# Mutating an antibody Fv against an acyl carrier protein

The target was an acyl carrier protein from Streptomycetaceae: MTTTRYAHLTHRLVHKFQVDPAVIHPEASLSDLELDSLAVVELTMTLQDDWGISLDNSETPPGTTLSQLLSMAAQAPPLNP

The starting Fv, numbered sequentially along each chain, was: VH: DVQLQESGPSLVKPSQTLSLTCSVTGDSITRRRWSWIRKFPGNRLEYMGYVSRIGRTYYNPSLKSRISITRDTSKNQYYLDLNSVTTEDTATYYCANLIRGYWGQGTLVTVSA VL: DIVLTQSPATLSVTPGNSVSLSCRASQSVGNNLHWYQQKSHESPRLLIKAASTRVSGIPSRFSGSGSGTDFTLSINSVETEDFGMYFCQQEGWTTSTFGGGTKLEIK

All structures and binding changes described here were predicted by computation, not observed in experiments.

## Round 1

Heavy-chain R100T with light-chain E91Y ranked far worse than the starting design, which remained the reference. In CDR-H3, R100 had formed a salt bridge with target E34 and a hydrogen bond to the backbone of target D32. In CDR-L3, E91 had hydrogen-bonded to target S31. The variant could not be placed reliably on the target, but a short, neutral threonine probably could not replace arginine, and tyrosine may have crowded the serine.

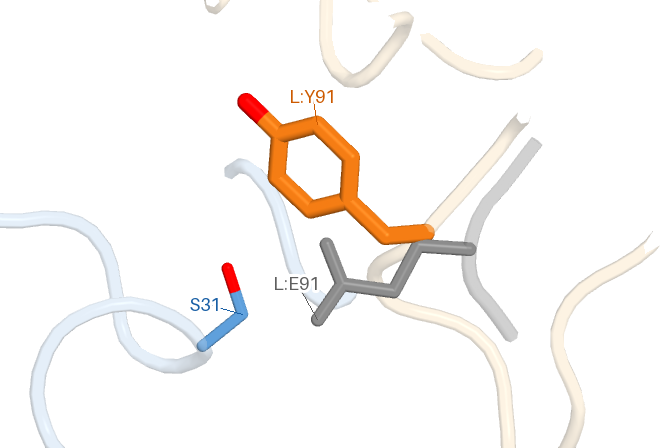
Light-chain E91Y is overlaid on the reference pose near target S31, with the old side chain gray, the new one orange and the target blue. The close-ups each come from a single predicted structure, whose polar contacts are dashed; only those that persist from model to model count as bonds in the text.

## Round 2

Combining heavy-chain R53G with light-chain G92I was predicted to be severely damaging. From CDR-H2, R53 had hydrogen-bonded to the backbones of target F17, Q18 and E34, while G92 in CDR-L3 had only grazed target P62. No dependable binding mode emerged. Glycine may have loosened one loop, or isoleucine strained the other.

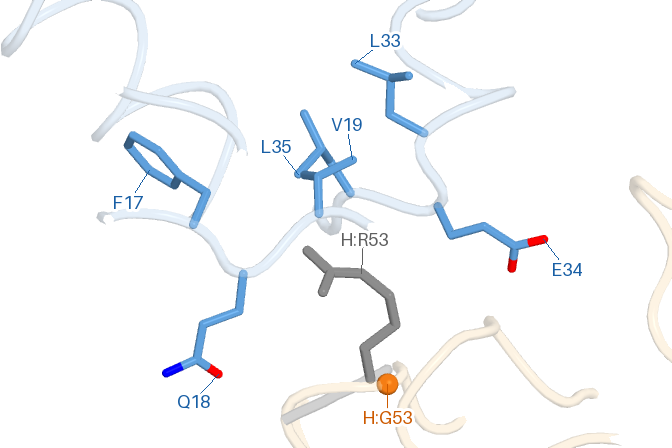
Heavy-chain R53G is overlaid on the reference pose near target F17, Q18 and E34.

## Round 3

The heavy-chain pair R31F and I99F was computed to be highly unfavorable. R31 in CDR-H1 had made a salt bridge with target D20, and I99 in CDR-H3 had rested against target S31 and E34. The new contacts were uncertain, but phenylalanine cannot preserve a charge pair, and its ring may have been too bulky for the polar patch beside CDR-H3.

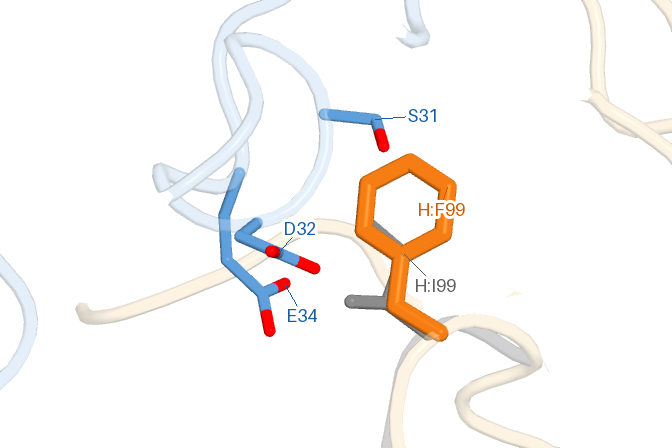
Heavy-chain I99F is superimposed on the reference pose beside target S31, D32 and E34.

## Round 4

Heavy-chain I99F, now with light-chain V29I and G92D, ranked worse. Light-chain V29 in CDR-L1 had made no lasting target contact and G92 only a marginal one, leaving heavy-chain I99 as the main contact altered. Its replacement was again a suspect, although the complex was too uncertain to explain the result.

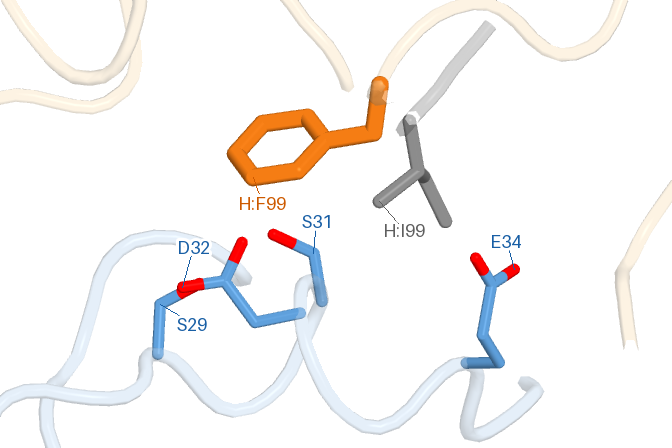
Heavy-chain I99F is shown with target S29, S31, D32 and E34.

## Round 5

A variant carrying heavy-chain R32G and N97D and light-chain W93M was expected to be a much weaker binder. Heavy-chain R32 had lain against target E34, and N97 had hydrogen-bonded to it. W93 in CDR-L3 had spanned target L30, D36, S37, V40, P61 and P62 and bonded to the T60 backbone. No convincing complex was obtained. Aspartate could have repelled target E34, and methionine lacks both the broad ring and the hydrogen-bond donor of tryptophan.

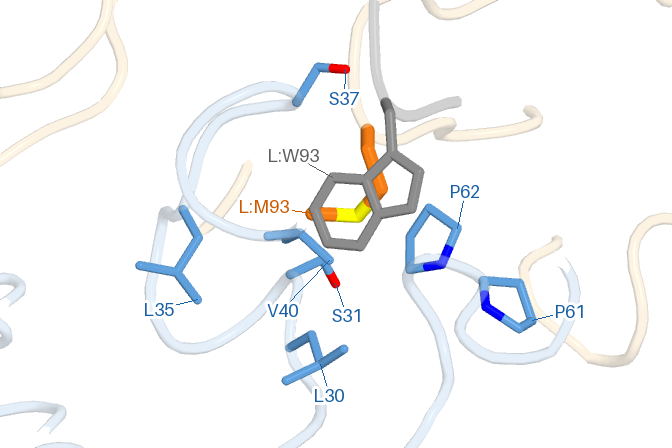
Light-chain W93M is overlaid on the reference pose among target L30, S37, V40, P61 and P62.

## Round 6

Heavy-chain R53N with light-chain T94E was predicted to be advantageous, and the pair was carried forward in a new reference. T94 in CDR-L3 had scarcely reached target S37, whereas the longer glutamate lay against it and formed a hydrogen bond, as suits a carboxylate beside a serine. Heavy-chain N53 gave up the backbone bonds to target F17, Q18 and E34.

Elsewhere, heavy-chain R32 and R56 gained salt bridges with target D20 and E42, respectively, and heavy-chain R100 settled against target V23. These gains apparently outweighed the loss, though neither mutation was tested alone.

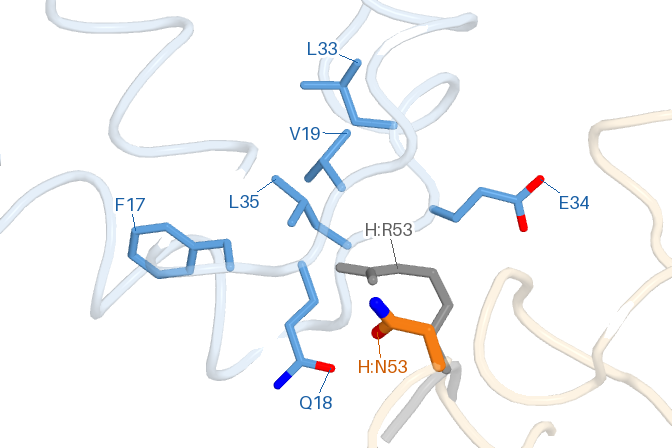
Heavy-chain R53N is shown near target F17, Q18 and E34.

## Round 7

Introducing heavy-chain R33Y and Y58E with light-chain N32D was computed to be strongly unfavorable. R33 in CDR-H1 had hydrogen-bonded to target E34 and L35, and Y58 in CDR-H2 to target D36 and the L38 backbone. N32 in CDR-L1 had merely brushed target S31, P62 and G63. The variant's placement was unresolved, but removing a positive charge and adding a negative one near target E34 and D36 plausibly caused repulsion.

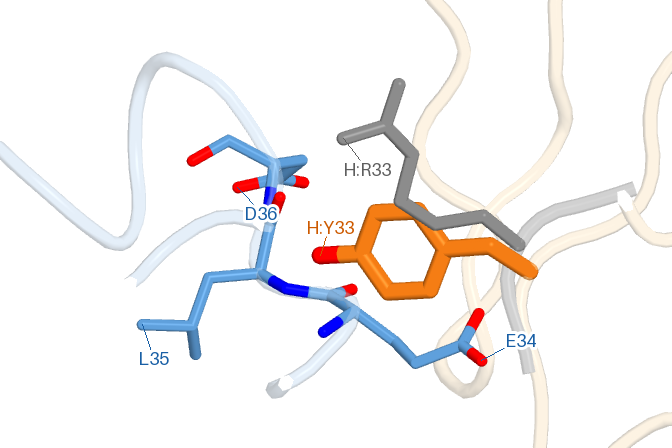
Heavy-chain R33Y is superimposed on the reference pose beside target E34, L35 and D36.

## Round 8

Heavy-chain R100Y with light-chain N32D ranked far worse. The arginine had touched target V23, bonded to the backbone of target D32 and paired with target E34. With no trustworthy structure for the variant, the loss of positive charge beside these acidic residues was a likely but unconfirmed cause.

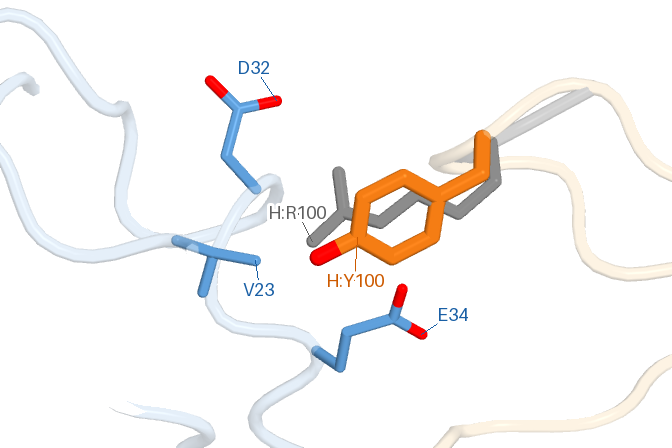
Heavy-chain R100Y is overlaid on the reference pose near target V23, D32 and E34.

## Round 9

Together, heavy-chain R31K and R32L and light-chain E94Q were predicted to be very damaging. Both CDR-H1 arginines had formed salt bridges with target D20, and light-chain E94 had bonded to target S37. Replacement contacts could not be assigned. Lysine keeps the charge and glutamine can still hydrogen-bond, so leucine was the sharpest chemical departure, though any of them could have contributed.

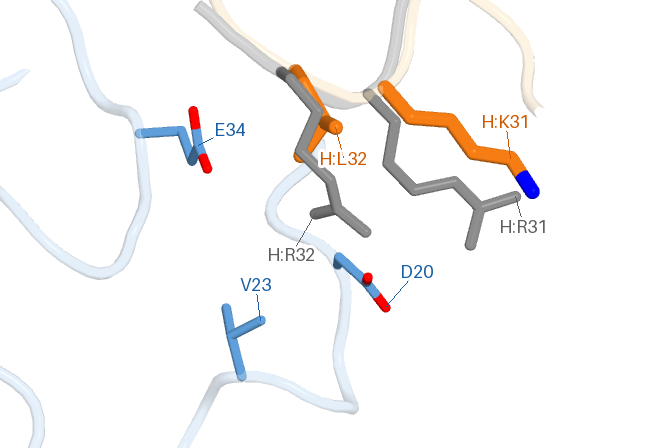
Heavy-chain R31K and R32L are overlaid on the reference pose near target D20, V23 and E34.

## Round 10

Heavy-chain I99P with light-chain N32D was computed to be favorable, and this variant became the reference. The isoleucine had contacted target D32 and E34, and proline retained only E34. Light-chain D32 turned a glancing approach into packing against target P62 and a hydrogen bond to the G63 backbone. Heavy-chain R33 also gained a bond to target S31, while light-chain E91 met target P62.

Proline may have steadied CDR-H3, and aspartate is a good partner for a backbone amide. The presence of N32D here suggested that its companions had caused the setbacks in rounds 7 and 8.

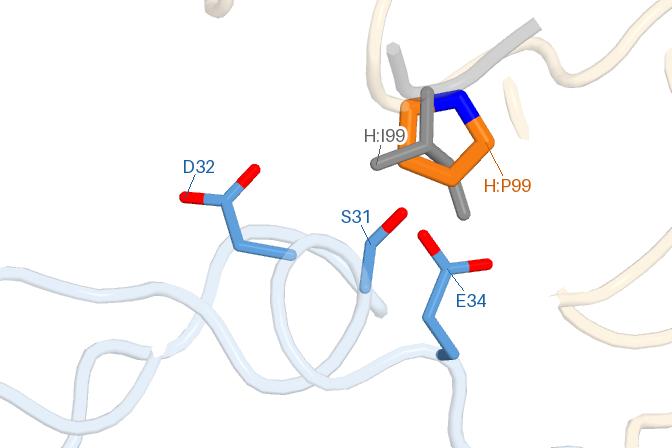
Heavy-chain I99P is shown beside target S31, D32 and E34.

## Round 11

With heavy-chain N53R, I54K and P99A, the Fv was expected to be a weaker binder. R53 recovered its backbone bonds to target F17, Q18 and E34, and A99 still touched target E34, but K54 lost the faint contact that isoleucine had made with target Q18. Heavy-chain R33 lost its bond to target S31, and heavy-chain Y50 and Y58 lost contacts with target S37. These indirect losses suggested a shift in the fit, perhaps from removing proline or adding lysine to an already basic CDR-H2.

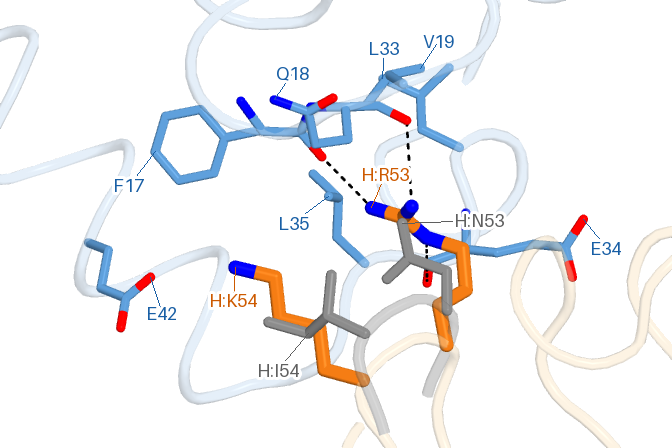
Heavy-chain N53R and I54K are shown with target F17, Q18, E34 and E42.

## Round 12

Heavy-chain I54K and R100Y with light-chain V29S ranked far worse, and the variant had no well-defined position on the target. The old contacts offered little explanation. In this reference, heavy-chain I54 had only skimmed target Q18, heavy-chain R100 had lightly touched target V23 and E34, and light-chain V29 had no consistent partner.

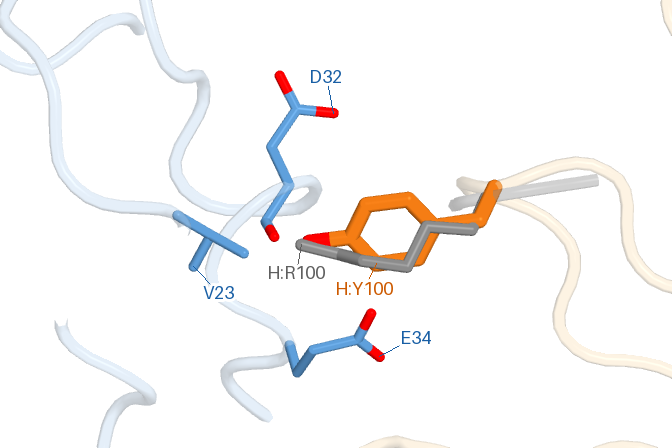
Heavy-chain R100Y is superimposed on the reference pose with target V23, D32 and E34.

## Round 13

Heavy-chain I54K and R100Y, without the light-chain mutation, were also predicted to be severely damaging. The complex again remained unresolved. Keeping light-chain V29 brought no rescue, so the heavy-chain pair was sufficient for a large penalty.

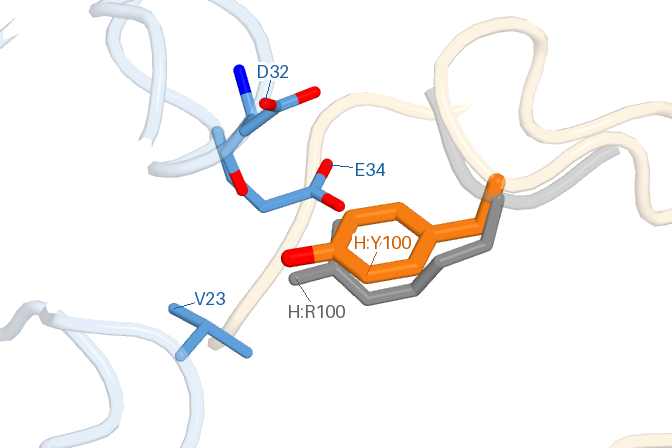
Target V23, D32 and E34 are drawn around heavy-chain R100Y, overlaid on the reference pose.

## Round 14

Pairing heavy-chain R100Y with light-chain V29S was computed to be highly unfavorable, again without a reliable structure. Every variant containing R100Y had fallen far behind, making it the likeliest cause, although it was never tested alone. Even when its direct contacts were slight, the arginine may have supplied attraction to the acidic surface that tyrosine could not.

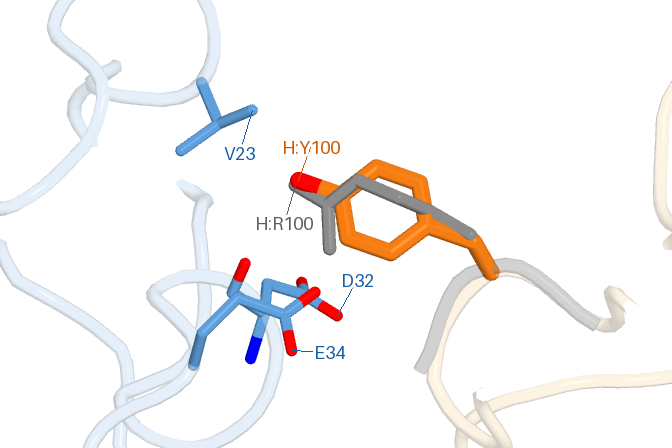
Heavy-chain R100Y is laid over the reference pose beside target V23, D32 and E34.

## Round 15

Heavy-chain N53R with light-chain V29S and G30N was expected to give a stronger binder, and all three entered the reference. Unlike the shorter asparagine, R53 reached far enough to bond to the backbones of target F17, Q18 and E34. Heavy-chain R32 switched its salt bridge from target D20 to E34.

Light-chain positions 29 and 30 made no persistent target contact before or after. However, neighboring N31 gained packing and a backbone hydrogen bond at target G63, while light-chain D32 lost its packing against target P62. The mutations may therefore have reshaped CDR-L1. Since N53R had also appeared in the unfavorable round 11, restoring arginine did not by itself ensure a gain.

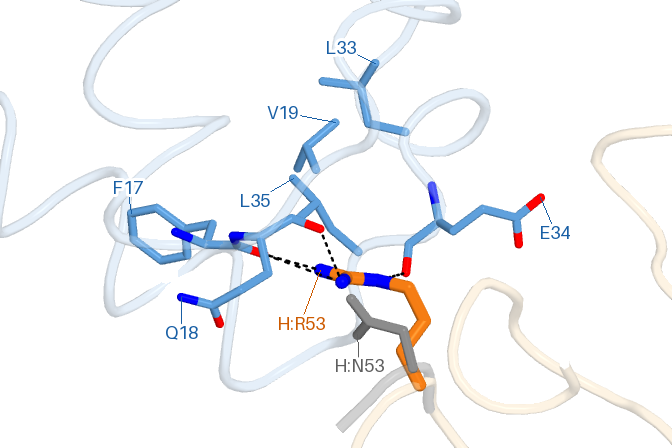
Heavy-chain N53R is shown near target F17, Q18 and E34.

## Round 16

Heavy-chain R56Y with light-chain W93V ranked far worse. R56 in CDR-H2 had formed a salt bridge with target D36 and leaned on target L38. Light-chain W93 had covered a broad patch including target L30, L35, V40, P61 and P62. Although the new arrangement was uncertain, valine was probably too small to cover that surface, and tyrosine could not maintain the charge pair.

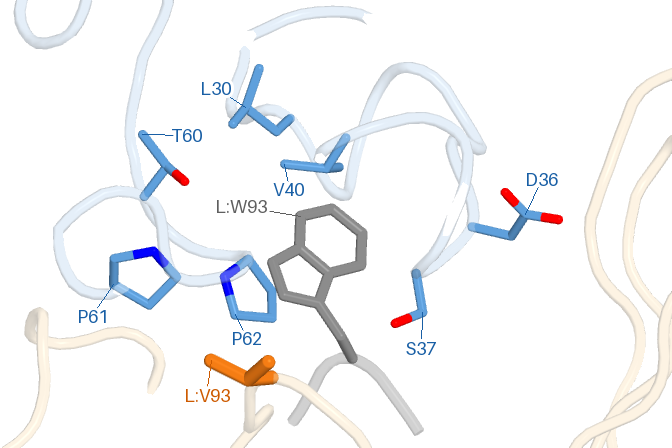
Light-chain W93V is overlaid on the reference pose among target L30, V40, T60, P61 and P62.

## Round 17

The combination of heavy-chain R33Y with light-chain D32F and E91Y was predicted to be very damaging. The replaced residues had all made hydrogen bonds: heavy-chain R33 to target E34 and L35, light-chain D32 to target G63, and light-chain E91 to target S31. No credible binding mode was found. Aromatic rings may have crowded these polar sites, consistent with rounds 1 and 7.

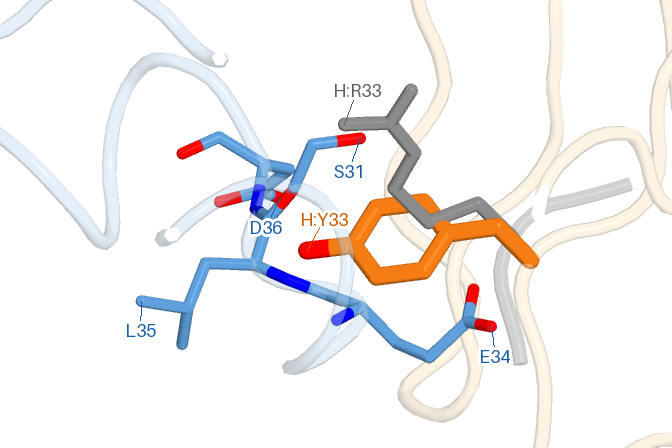
Heavy-chain R33Y is superimposed on the reference pose near target S31, E34, L35 and D36.

## Round 18

Heavy-chain R32H and Y50I were computed to be strongly unfavorable. R32 had formed a salt bridge with target E34, but the shorter, mostly neutral histidine held no stable contact. Y50 in CDR-H2 had lain against target D36 and bonded to the S37 backbone, whereas isoleucine, lacking a hydroxyl, only grazed target L38. Heavy-chain R33 also lost its bonds to target E34 and L35, and heavy-chain S52 its bond to target D36, suggesting that the disruption had spread.

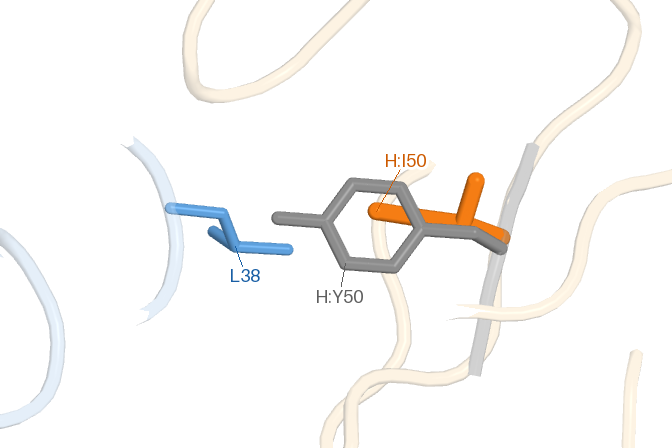
Heavy-chain Y50I is shown near target L38, with the reference binder overlaid on the new pose.

## What the predictions favor

The best design was the reference from round 15, which ranked far better than the start and had a moderately confident predicted interface. It carried heavy-chain I99P and light-chain V29S, G30N, N32D and T94E, with heavy-chain position 53 restored to arginine.

Its sequence was: VH: DVQLQESGPSLVKPSQTLSLTCSVTGDSITRRRWSWIRKFPGNRLEYMGYVSRIGRTYYNPSLKSRISITRDTSKNQYYLDLNSVTTEDTATYYCANLPRGYWGQGTLVTVSA VL: DIVLTQSPATLSVTPGNSVSLSCRASQSSNNDLHWYQQKSHESPRLLIKAASTRVSGIPSRFSGSGSGTDFTLSINSVETEDFGMYFCQQEGWETSTFGGGTKLEIK

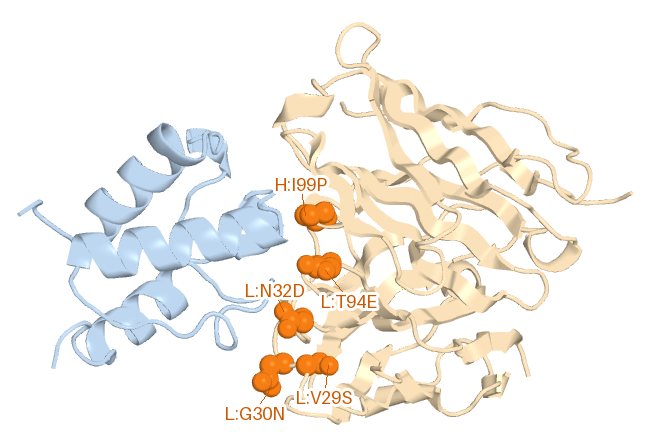
The final complex is shown with the target pale blue, the binder pale orange and the side chains that differ from the start as orange spheres.

The predictions favored a basic, hydrogen-bonding heavy-chain surface against the target's acidic D32–D36 stretch. Heavy-chain R32 and R100 paired with target E34, supported by heavy-chain R33, R53 and N97, with compact P99 alongside. Target D36 and S37 were held by arginine at heavy-chain position 56 and hydroxyl-bearing side chains at 50, 52 and 58.

On the light chain, they favored a large aromatic residue, W93, over the patch around target L30, V40, P61 and P62. Polar partners surrounded it: light-chain E91 and E94 for target S31 and S37, and light-chain N31 and D32 for the backbone of target G63. Light-chain framework residue K49 paired with target D32.

The changes to avoid were replacing the central arginines with neutral residues, adding acid near target E34 or D36, shrinking light-chain W93, and putting aromatic rings at heavy-chain 33, 99 or 100 or light-chain 91. Because every round combined mutations, these preferences for individual positions remained inferences.